# A nanobody against a NIPSNAP domain protein, substitution by substitution

The surface covered by this nanobody was largely helical, with glutamates set among nonpolar and aromatic side chains, and it extended onto neighboring strands that contributed an arginine, a tryptophan and a leucine. It belonged to a NIPSNAP domain-containing protein from a Chloroflexota bacterium.

Target sequence: MGEYCSVRVWHLKTGASTAELEVLAASGIAEMHRWIPGLQQLSLVRLPQAQYLMISVFSSYQAYTFWRQVEEEGPDYWERYASVLMHWEQLVRLADEFHGDFIPLQHSPDLEREEPRKSI

Starting nanobody: QVQLQESGGGLVQAGGSLRLSCAASGNILSRYSMGWYRQAPGKEREFVAGILASYTLYADSVKGRFTISRDNAKNTVYLQMNSLKPEDTAVYYCAADRVHFADSYWGQGTQVTVSS

Predicted structure:
């Protein structure tokens, strides 16, 4: 019913450049994800010991499962993004993956601070 | 379970050519990034060439000399190696990888030896 989150842990391969990875993520990975229905947030977190987290928040579990199906079974996806995917593969390997309900702990303050118009 | 088997290695004189083959036991070529890697004695395994869909990628050291291709009907990936040099001497490995799913498969390797 609520938002759903995927977290992937990536390890840089020996000799891979953090600068090159971050450029590819900002220009290539982000562009790949523009088209995904229900994707609400995509973030990359740099960690110690040559690791990164990629955090994706989906509007629903169904949006997440649709994305997983596109990644696994989408021939147009593989053809369109083969360059980005192959360059990513040369820089990192997937070390681990987690997914679960996304529980935001902070609301937008603008929605909570909107006041009715004063009559006088 | 996917198994990969390399063939076509051997001894060749510098300037010569070889064609390596990688036969897969399953129909996986269209879903996996297929690649060739090599390892010379005392060195780390290094990327040589890869193919995903219609896109190909080459290490700088082999560009213009090596060509990766695939035949989906035969479930086989090829590495055409031309203008071979002694520094190309290595065990060549075929690999299949899906970067987003942490599944990868490796062949056992085939020896390529380039003599002066």
């Amino acid at each position: 019913m609520g938002e759903y989150c995927s977290v992937r842990v990536w390890h840089l391969k020996t000799g891979a450049s953090t600068a090159e990875l971050e450029v590819l993520a900002a220009s290539g990975i982000a562009e790949m994800h523009r088209w995904i229905p229900g994707l609400q947030q995509l973030s990359l977190v740099r960690l110690p010991q040559a690791q990164y987290l990629m955090i994706s928040v989906f509007s629903s579990y169904q949006a997440y499962t649709f994305w997983r199906q596109v990644e696994e079974e989408g021939p147009d996806y593989w053809e369109r993004y083969a360059s980005v995917l192959m360059h990513w593969e040369q820089l990192v390997r997937l070390a681990d993956e987690f997914h679960g309900d996304f529980i935001p702990l902070q609301h937008s303050p603008d929605l909570e601070r909107e006041e009715p118009r004063k009559s006088i | 379970q996917v198994q990969l088997q390399e063939s076509g290695g051997g001894l060749v004189q510098a300037g010569g050519s070889l064609r390596l083959s990688c036969a897969a036991s399953g129909n996986i070529l269209s879903r996996y990034s297929m690649g060739w890697y090599r390892q010379a004695p005392g060195k780390e395994r290094e990327f040589v060439a890869g193919i995903l869909a219609s896109y190909t990628l080459y290490a700088d050291s082999v560009k213009g000399r090596f060509t990766i291709s695939r035949d989906n009907a035969k479930n086989t990936v090829y590495l055409q190696m031309n203008s071979l040099k002694p520094e190309d001497t290595a065990v060549y490995y075929c690999a299949a990888d899906r970067v987003h799913f942490a599944d990868s498969y490796w062949g056992q390797g085939t020896q390529v030896t380039v003599s002066s």

Of the nanobody's three binding loops, CDR2 lay along the target helix from Trp78 to His87, CDR1 reached target Glu89, and CDR3 spanned the helices and strands. Each variant was made from the best design so far. All structures and outcomes were computed, and none was confirmed by experiment.

## S33W

Ser33 in CDR1 formed a hydrogen bond with target Glu89. Tryptophan in its place was predicted to weaken binding greatly. The variant could not be placed reliably on the target, perhaps because a bulky indole did not fit where a small hydroxyl had sat.

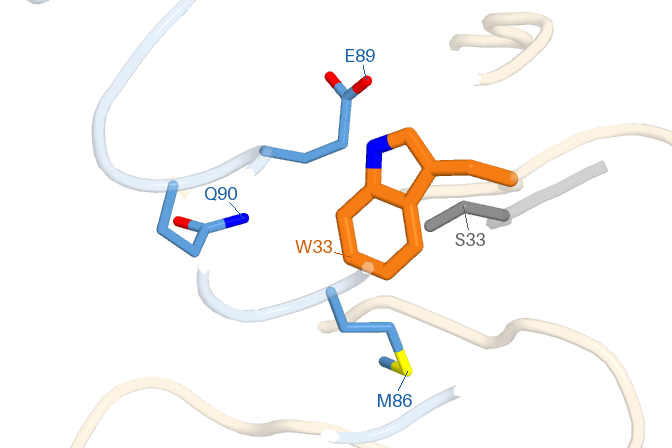
S33W near target Met86, Glu89 and Gln90, with the old side chain in gray, the new one in orange and target residues in blue. Throughout, dashed lines are the polar contacts of just the one model drawn; the discussion ignores those that don't recur across predictions.

## D97I

Asp97 in CDR3 rested against target Glu89, bringing two negative charges together. Substitution by isoleucine was computed to be favorable and was carried forward. Ile97 still touched Glu89, so the gain probably came from removing repulsion while preserving contact.

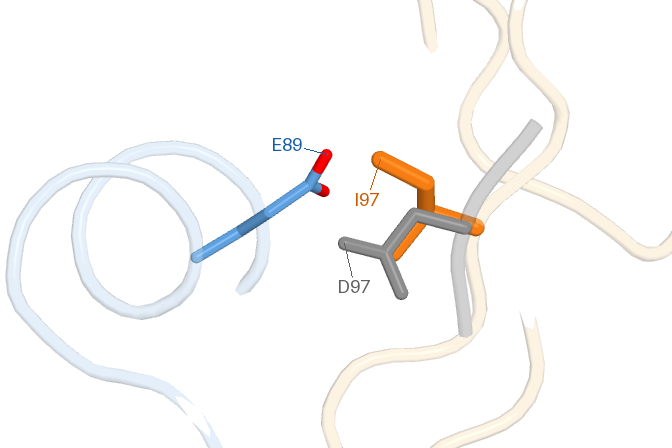
D97I beside target Glu89.

## R98P/F101S

In CDR3, Arg98 formed a salt bridge with target Glu72, and Phe101 lay against target Glu71 and Glu72. With proline and serine in their places, the modelled interface deteriorated sharply. Pro98 found no stable partner, Ser101 only grazed target Leu94, and binder Val99 lost its packing. New hydrogen bonds elsewhere apparently could not compensate for a rearranged loop.

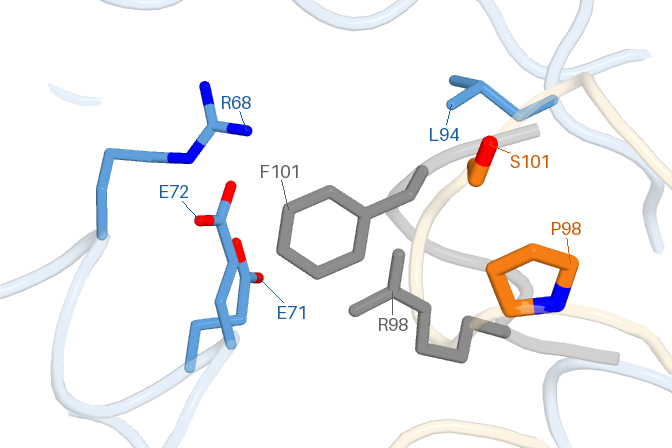
R98P/F101S with target Arg68, Glu71, Glu72 and Leu94.

## I97Y/H100F

Binder Ile97 touched target Glu89, while His100, also in CDR3, contacted target Arg8 and Trp10. The double substitution was predicted to impair binding. Phe100 kept a backbone hydrogen bond to Arg8 and additionally reached target Met32, Glu71 and Leu85, but Tyr97 hardly met Glu89. A poor fit at 97 may have outweighed the added packing, though the effects were not separated.

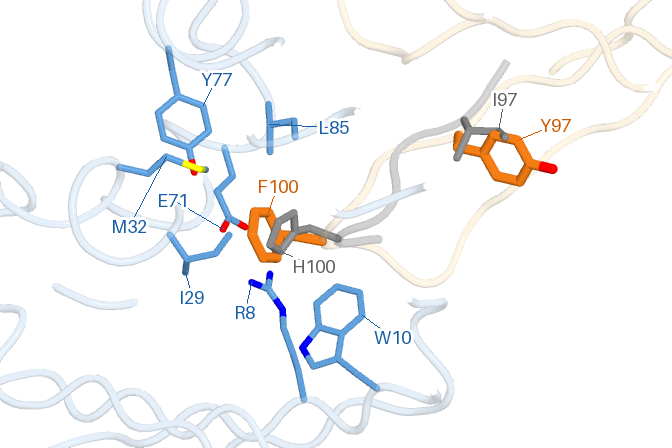
I97Y/H100F with target Arg8, Trp10, Met32, Glu71 and Leu85.

## F101E

The ring of binder Phe101 lay across target Glu71 and Glu72. A glutamate here was computed to be unfavorable. Its carboxylate sat close to Glu72, suggesting repulsion, and binder Val99 and His100 both lost contact with target Trp10.

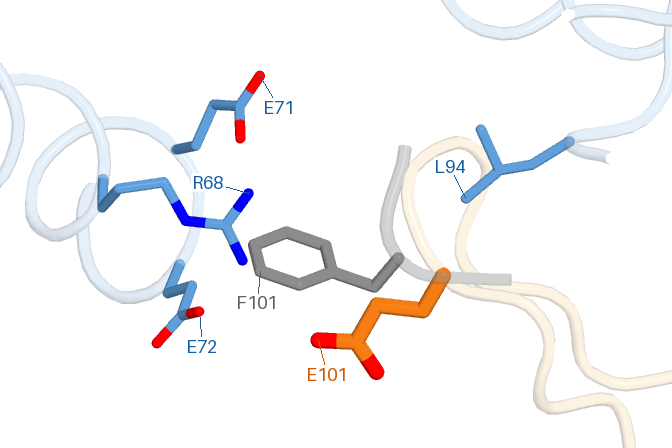
F101E among target Arg68, Glu71, Glu72 and Leu94.

## A102G

Ala102 in CDR3 leaned on target Leu94. The modelled interface improved with glycine, which joined D97I in the best design so far. Gly102 only brushed Leu94, so the contacts did not explain the gain; extra backbone freedom may have helped the loop settle.

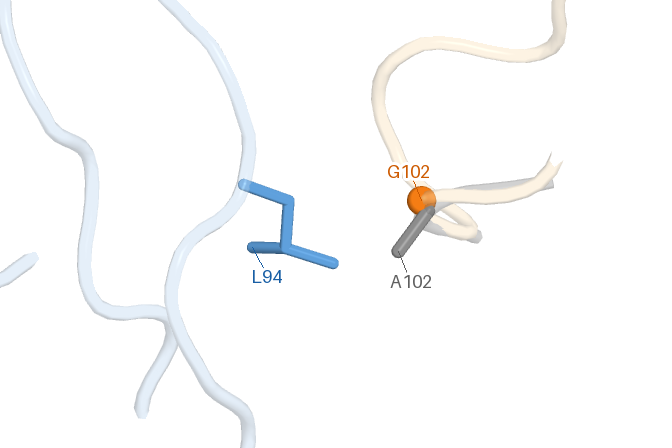
A102G next to target Leu94.

## V99E

Val99 in CDR3 nestled against target Trp10, Trp88 and Glu89. The glutamate variant was predicted to bind more weakly. Glu99 contacted target Glu89 and Arg93 and hydrogen-bonded to the backbone of Leu94, but it left both tryptophans. The polar contact was probably a poor exchange for nonpolar packing.

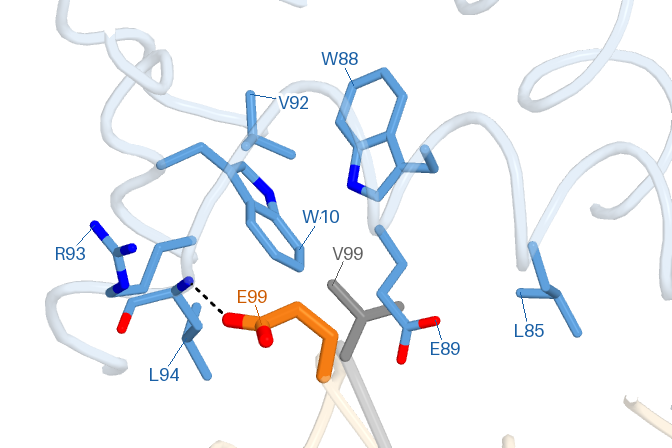
V99E with target Trp10, Trp88, Glu89, Arg93 and Leu94.

## L52W/Y55Q

In CDR2, Leu52 covered target Trp78, Ala82, Leu85 and Met86, and Tyr55 covered Ala82, Ser83, Met86 and His87 on the same helix. Replacing them with tryptophan and glutamine was computed to be strongly unfavorable. No dependable arrangement of the complex emerged. Crowding at 52, loss of the ring at 55, or both could have been responsible.

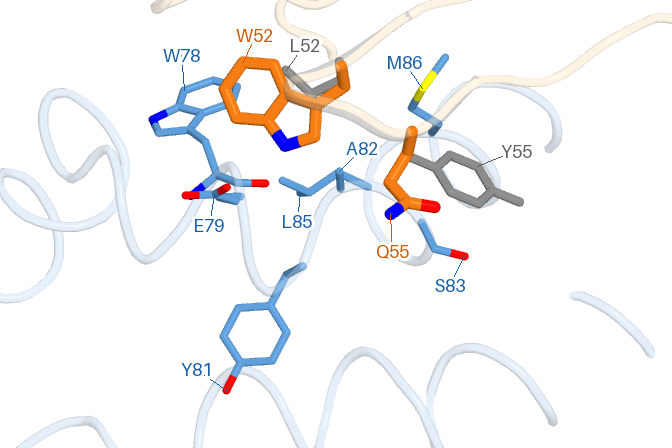
L52W/Y55Q laid onto the earlier design's pose, near target Trp78, Ala82, Ser83, Leu85 and Met86.

## Y55F/V99A

This variant trimmed the hydroxyl from binder Tyr55, on the target helix, and shortened binder Val99, beside target Trp10, Trp88 and Glu89. Together the substitutions were predicted to weaken binding. Phe55 retained the tyrosine's partners, whereas Ala99 reached only Glu89. That pattern pointed toward lost tryptophan packing, without excluding a role for the hydroxyl.

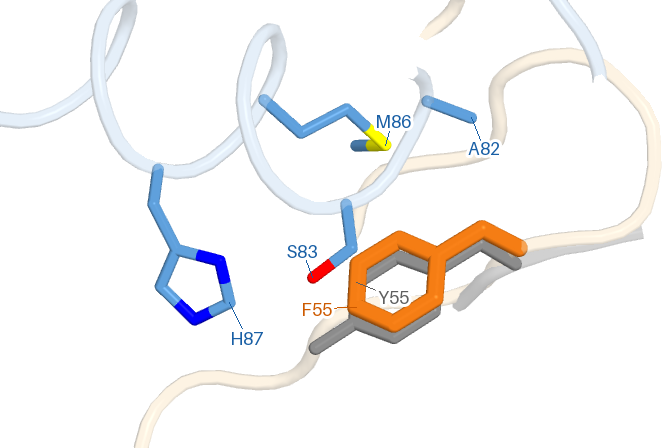
Y55F against target Ala82, Ser83, Met86 and His87.

## R98G

Binder Arg98 paired with target Glu72 and also lay against target Trp78. Glycine was predicted to impair binding severely. It made no lasting contact, and binder Val99 and His100 slipped off target Trp10. The arginine therefore seemed both to complement an acidic patch and to help position its loop.

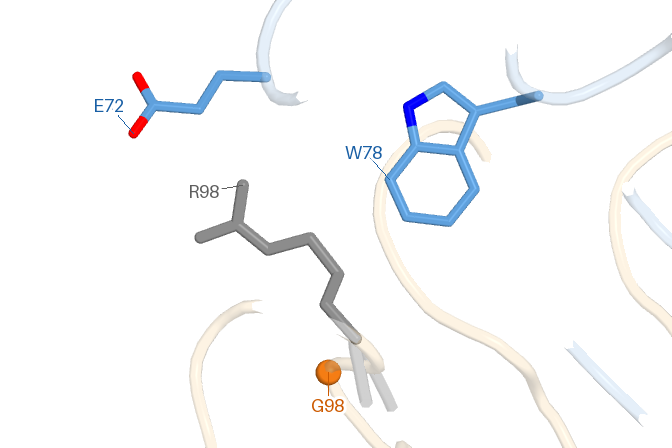
R98G with target Glu72 and Trp78.

## Y55K/F101I

Two binder rings were replaced: Tyr55, on target Ala82, Ser83, Met86 and His87, and Phe101, on target Glu71 and Glu72. The variant was predicted to bind far more weakly. Lys55 kept only Ala82, Ile101 kept only Glu72, and binder His100 lost its packing against target Arg8 and Trp10. Neither a flexible chain nor a branched one appeared to reproduce a ring's broad coverage.

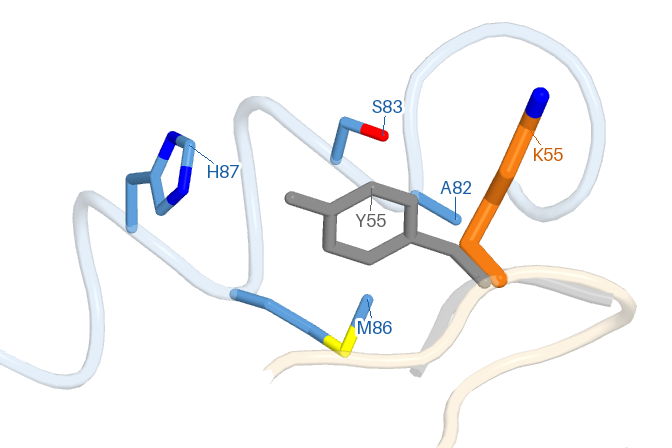
Y55K beside target Ala82, Ser83, Met86 and His87.

## L57F/I97T

Leu57 in CDR2 touched target Met86 and His87, and binder Ile97 touched target Glu89. With phenylalanine and threonine, the modelled interface deteriorated greatly. Thr97 stayed on Glu89, but Phe57 shifted to target Gln90, and binder Tyr55 also lost His87. The larger ring may have disturbed the seating of CDR2.

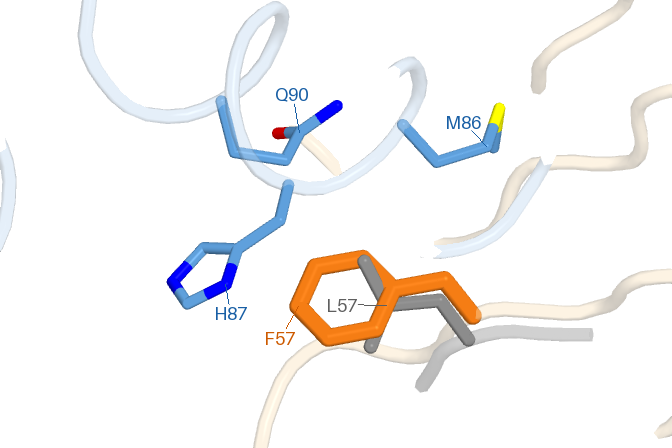
L57F with target Met86, His87 and Gln90.

## S30R

Ser30 in CDR1 made only glancing contact with target Trp78. Arginine was computed to be about neutral and was not retained. Its contact was equally marginal, as might be expected at the rim of an interface.

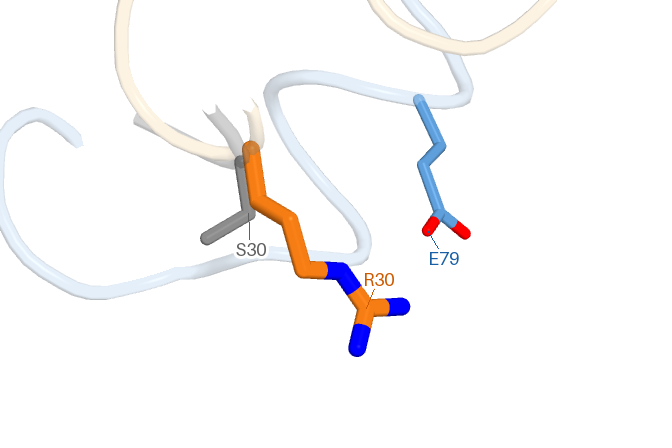
S30R shown with target Glu79.

## L57F/I97V

Binder Leu57, on target Met86 and His87, again became phenylalanine, now with valine replacing binder Ile97 beside target Glu89. This pair was predicted to weaken binding markedly. Val97 kept its contact, while Phe57 again moved to target Gln90 and binder Tyr55 lost His87. The same result with a polar or nonpolar residue at 97 suggested Phe57 as the cause, although both variants also shortened Ile97.

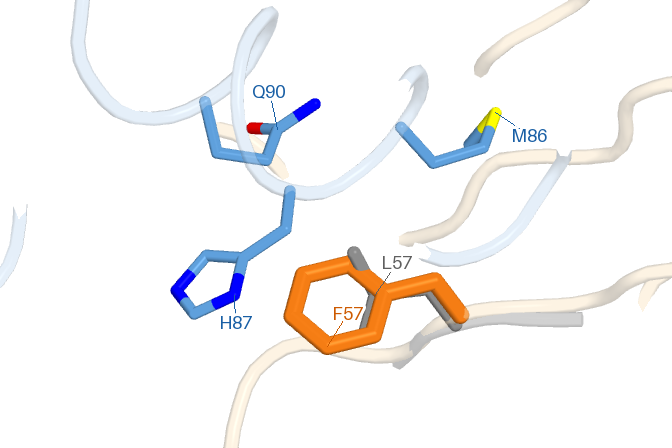
L57F near target Met86, His87 and Gln90.

## I51M

Ile51 in CDR2 scarcely reached target Met86. Methionine left predicted binding essentially unchanged, and isoleucine stayed. Met51 came no more firmly into contact, suggesting that this side chain contributed little to recognition.

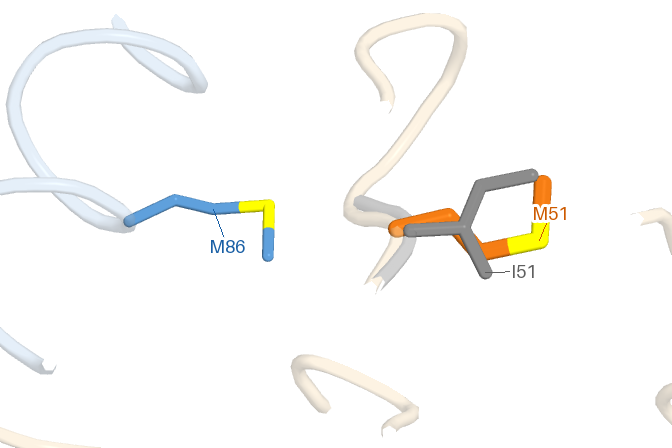
I51M near target Met86.

## R31T/F101Y

Arg31 in CDR1 skimmed target Glu72, Glu73 and Trp78, while binder Phe101 covered target Glu71 and Glu72. Exchanging them for threonine and tyrosine was computed to be unfavorable. Thr31 settled against Trp78, but Tyr101 lost Glu71. Either removing a positive charge near the glutamates or adding a hydroxyl to the ring could have been costly.

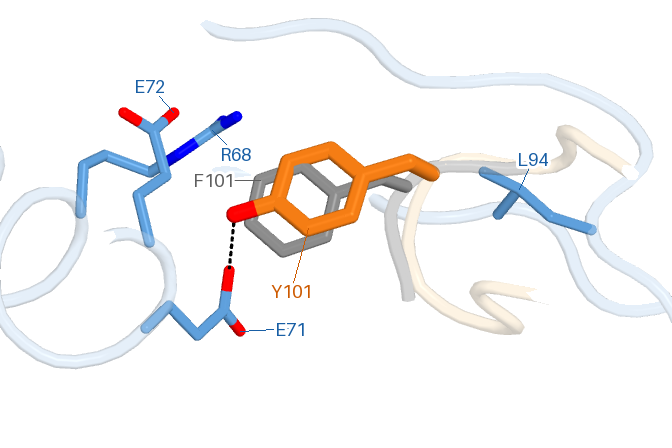
F101Y with target Arg68, Glu71, Glu72 and Leu94.

## V99F

Binder Val99, against target Trp10, Trp88 and Glu89, was enlarged to phenylalanine. The substitution was predicted to impair binding greatly. Phe99 kept both tryptophans and traded Glu89 for target Leu85, but binder His100 lost its packing against target Arg8 and Trp10. The ring probably displaced its neighbor.

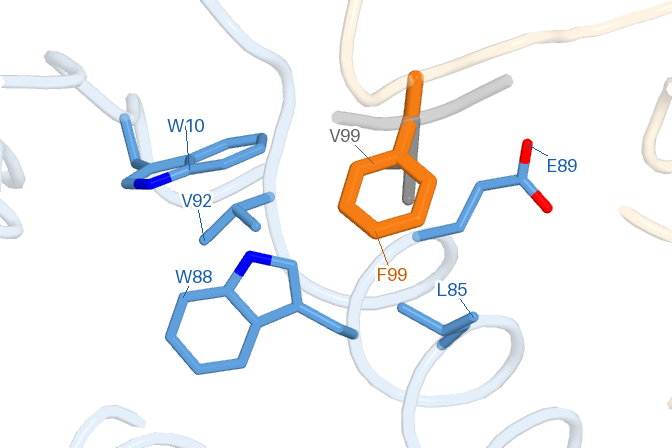
V99F among target Trp10, Leu85, Trp88, Glu89 and Val92.

## S30R/H100L

Binder Ser30 lay at the edge of target Trp78, and binder His100 contacted target Arg8, Trp10 and Trp88. With arginine and leucine, the nanobody was predicted to bind more tightly, and both substitutions were kept. Arg30 remained peripheral. Leu100 preserved the backbone hydrogen bond to Arg8 and the packing against Arg8 and Trp10, and exchanged Trp88 for target Glu71 and Leu85. Because S30R alone had been neutral, leucine likely supplied the gain, perhaps by fitting this partly nonpolar site better.

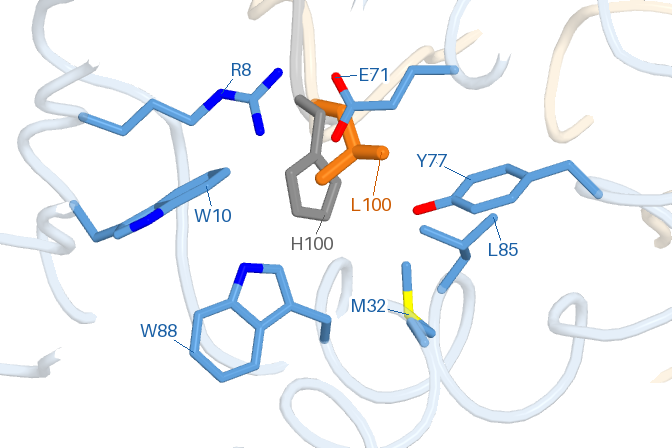
H100L with target Arg8, Trp10, Glu71, Leu85 and Trp88.

## The resulting design

The best design overall carried S30R/D97I/H100L/A102G. It was predicted to bind far more tightly than the starting nanobody, and its interface was modelled with confidence.

Final sequence: QVQLQESGGGLVQAGGSLRLSCAASGNILRRYSMGWYRQAPGKEREFVAGILASYTLYADSVKGRFTISRDNAKNTVYLQMNSLKPEDTAVYYCAAIRVLFGDSYWGQGTQVTVSS

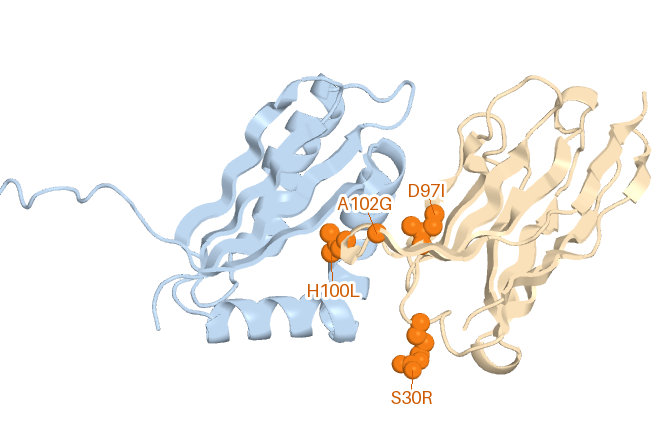
The whole final complex, with the target in pale blue, the binder in pale orange and the side chains that differ from the start as orange spheres.

## What this target asked of a binder

Along the target helix from Ala82 to His87, the predictions favored leucines at binder positions 52 and 57 and an aromatic ring at 55, with a small hydrogen-bonding serine at 33 facing target Glu89. Variants with larger rings at 33, 52 or 57 fared much worse, although only 33 was changed alone.

In CDR3, they favored an uncharged isoleucine at 97 beside target Glu89, arginine at 98 to pair with target Glu72, and phenylalanine at 101 across target Glu71 and Glu72. Around target Trp10, medium-sized aliphatic side chains did best: valine at 99 and leucine at 100. Glycine was preferred to alanine at 102, while positions 30 and 51 were indifferent to the substitutions tried.

The predictions argued against acidic side chains at binder positions 97, 99 and 101, against removing Arg98, and against added bulk that gained contacts at a neighbor's expense.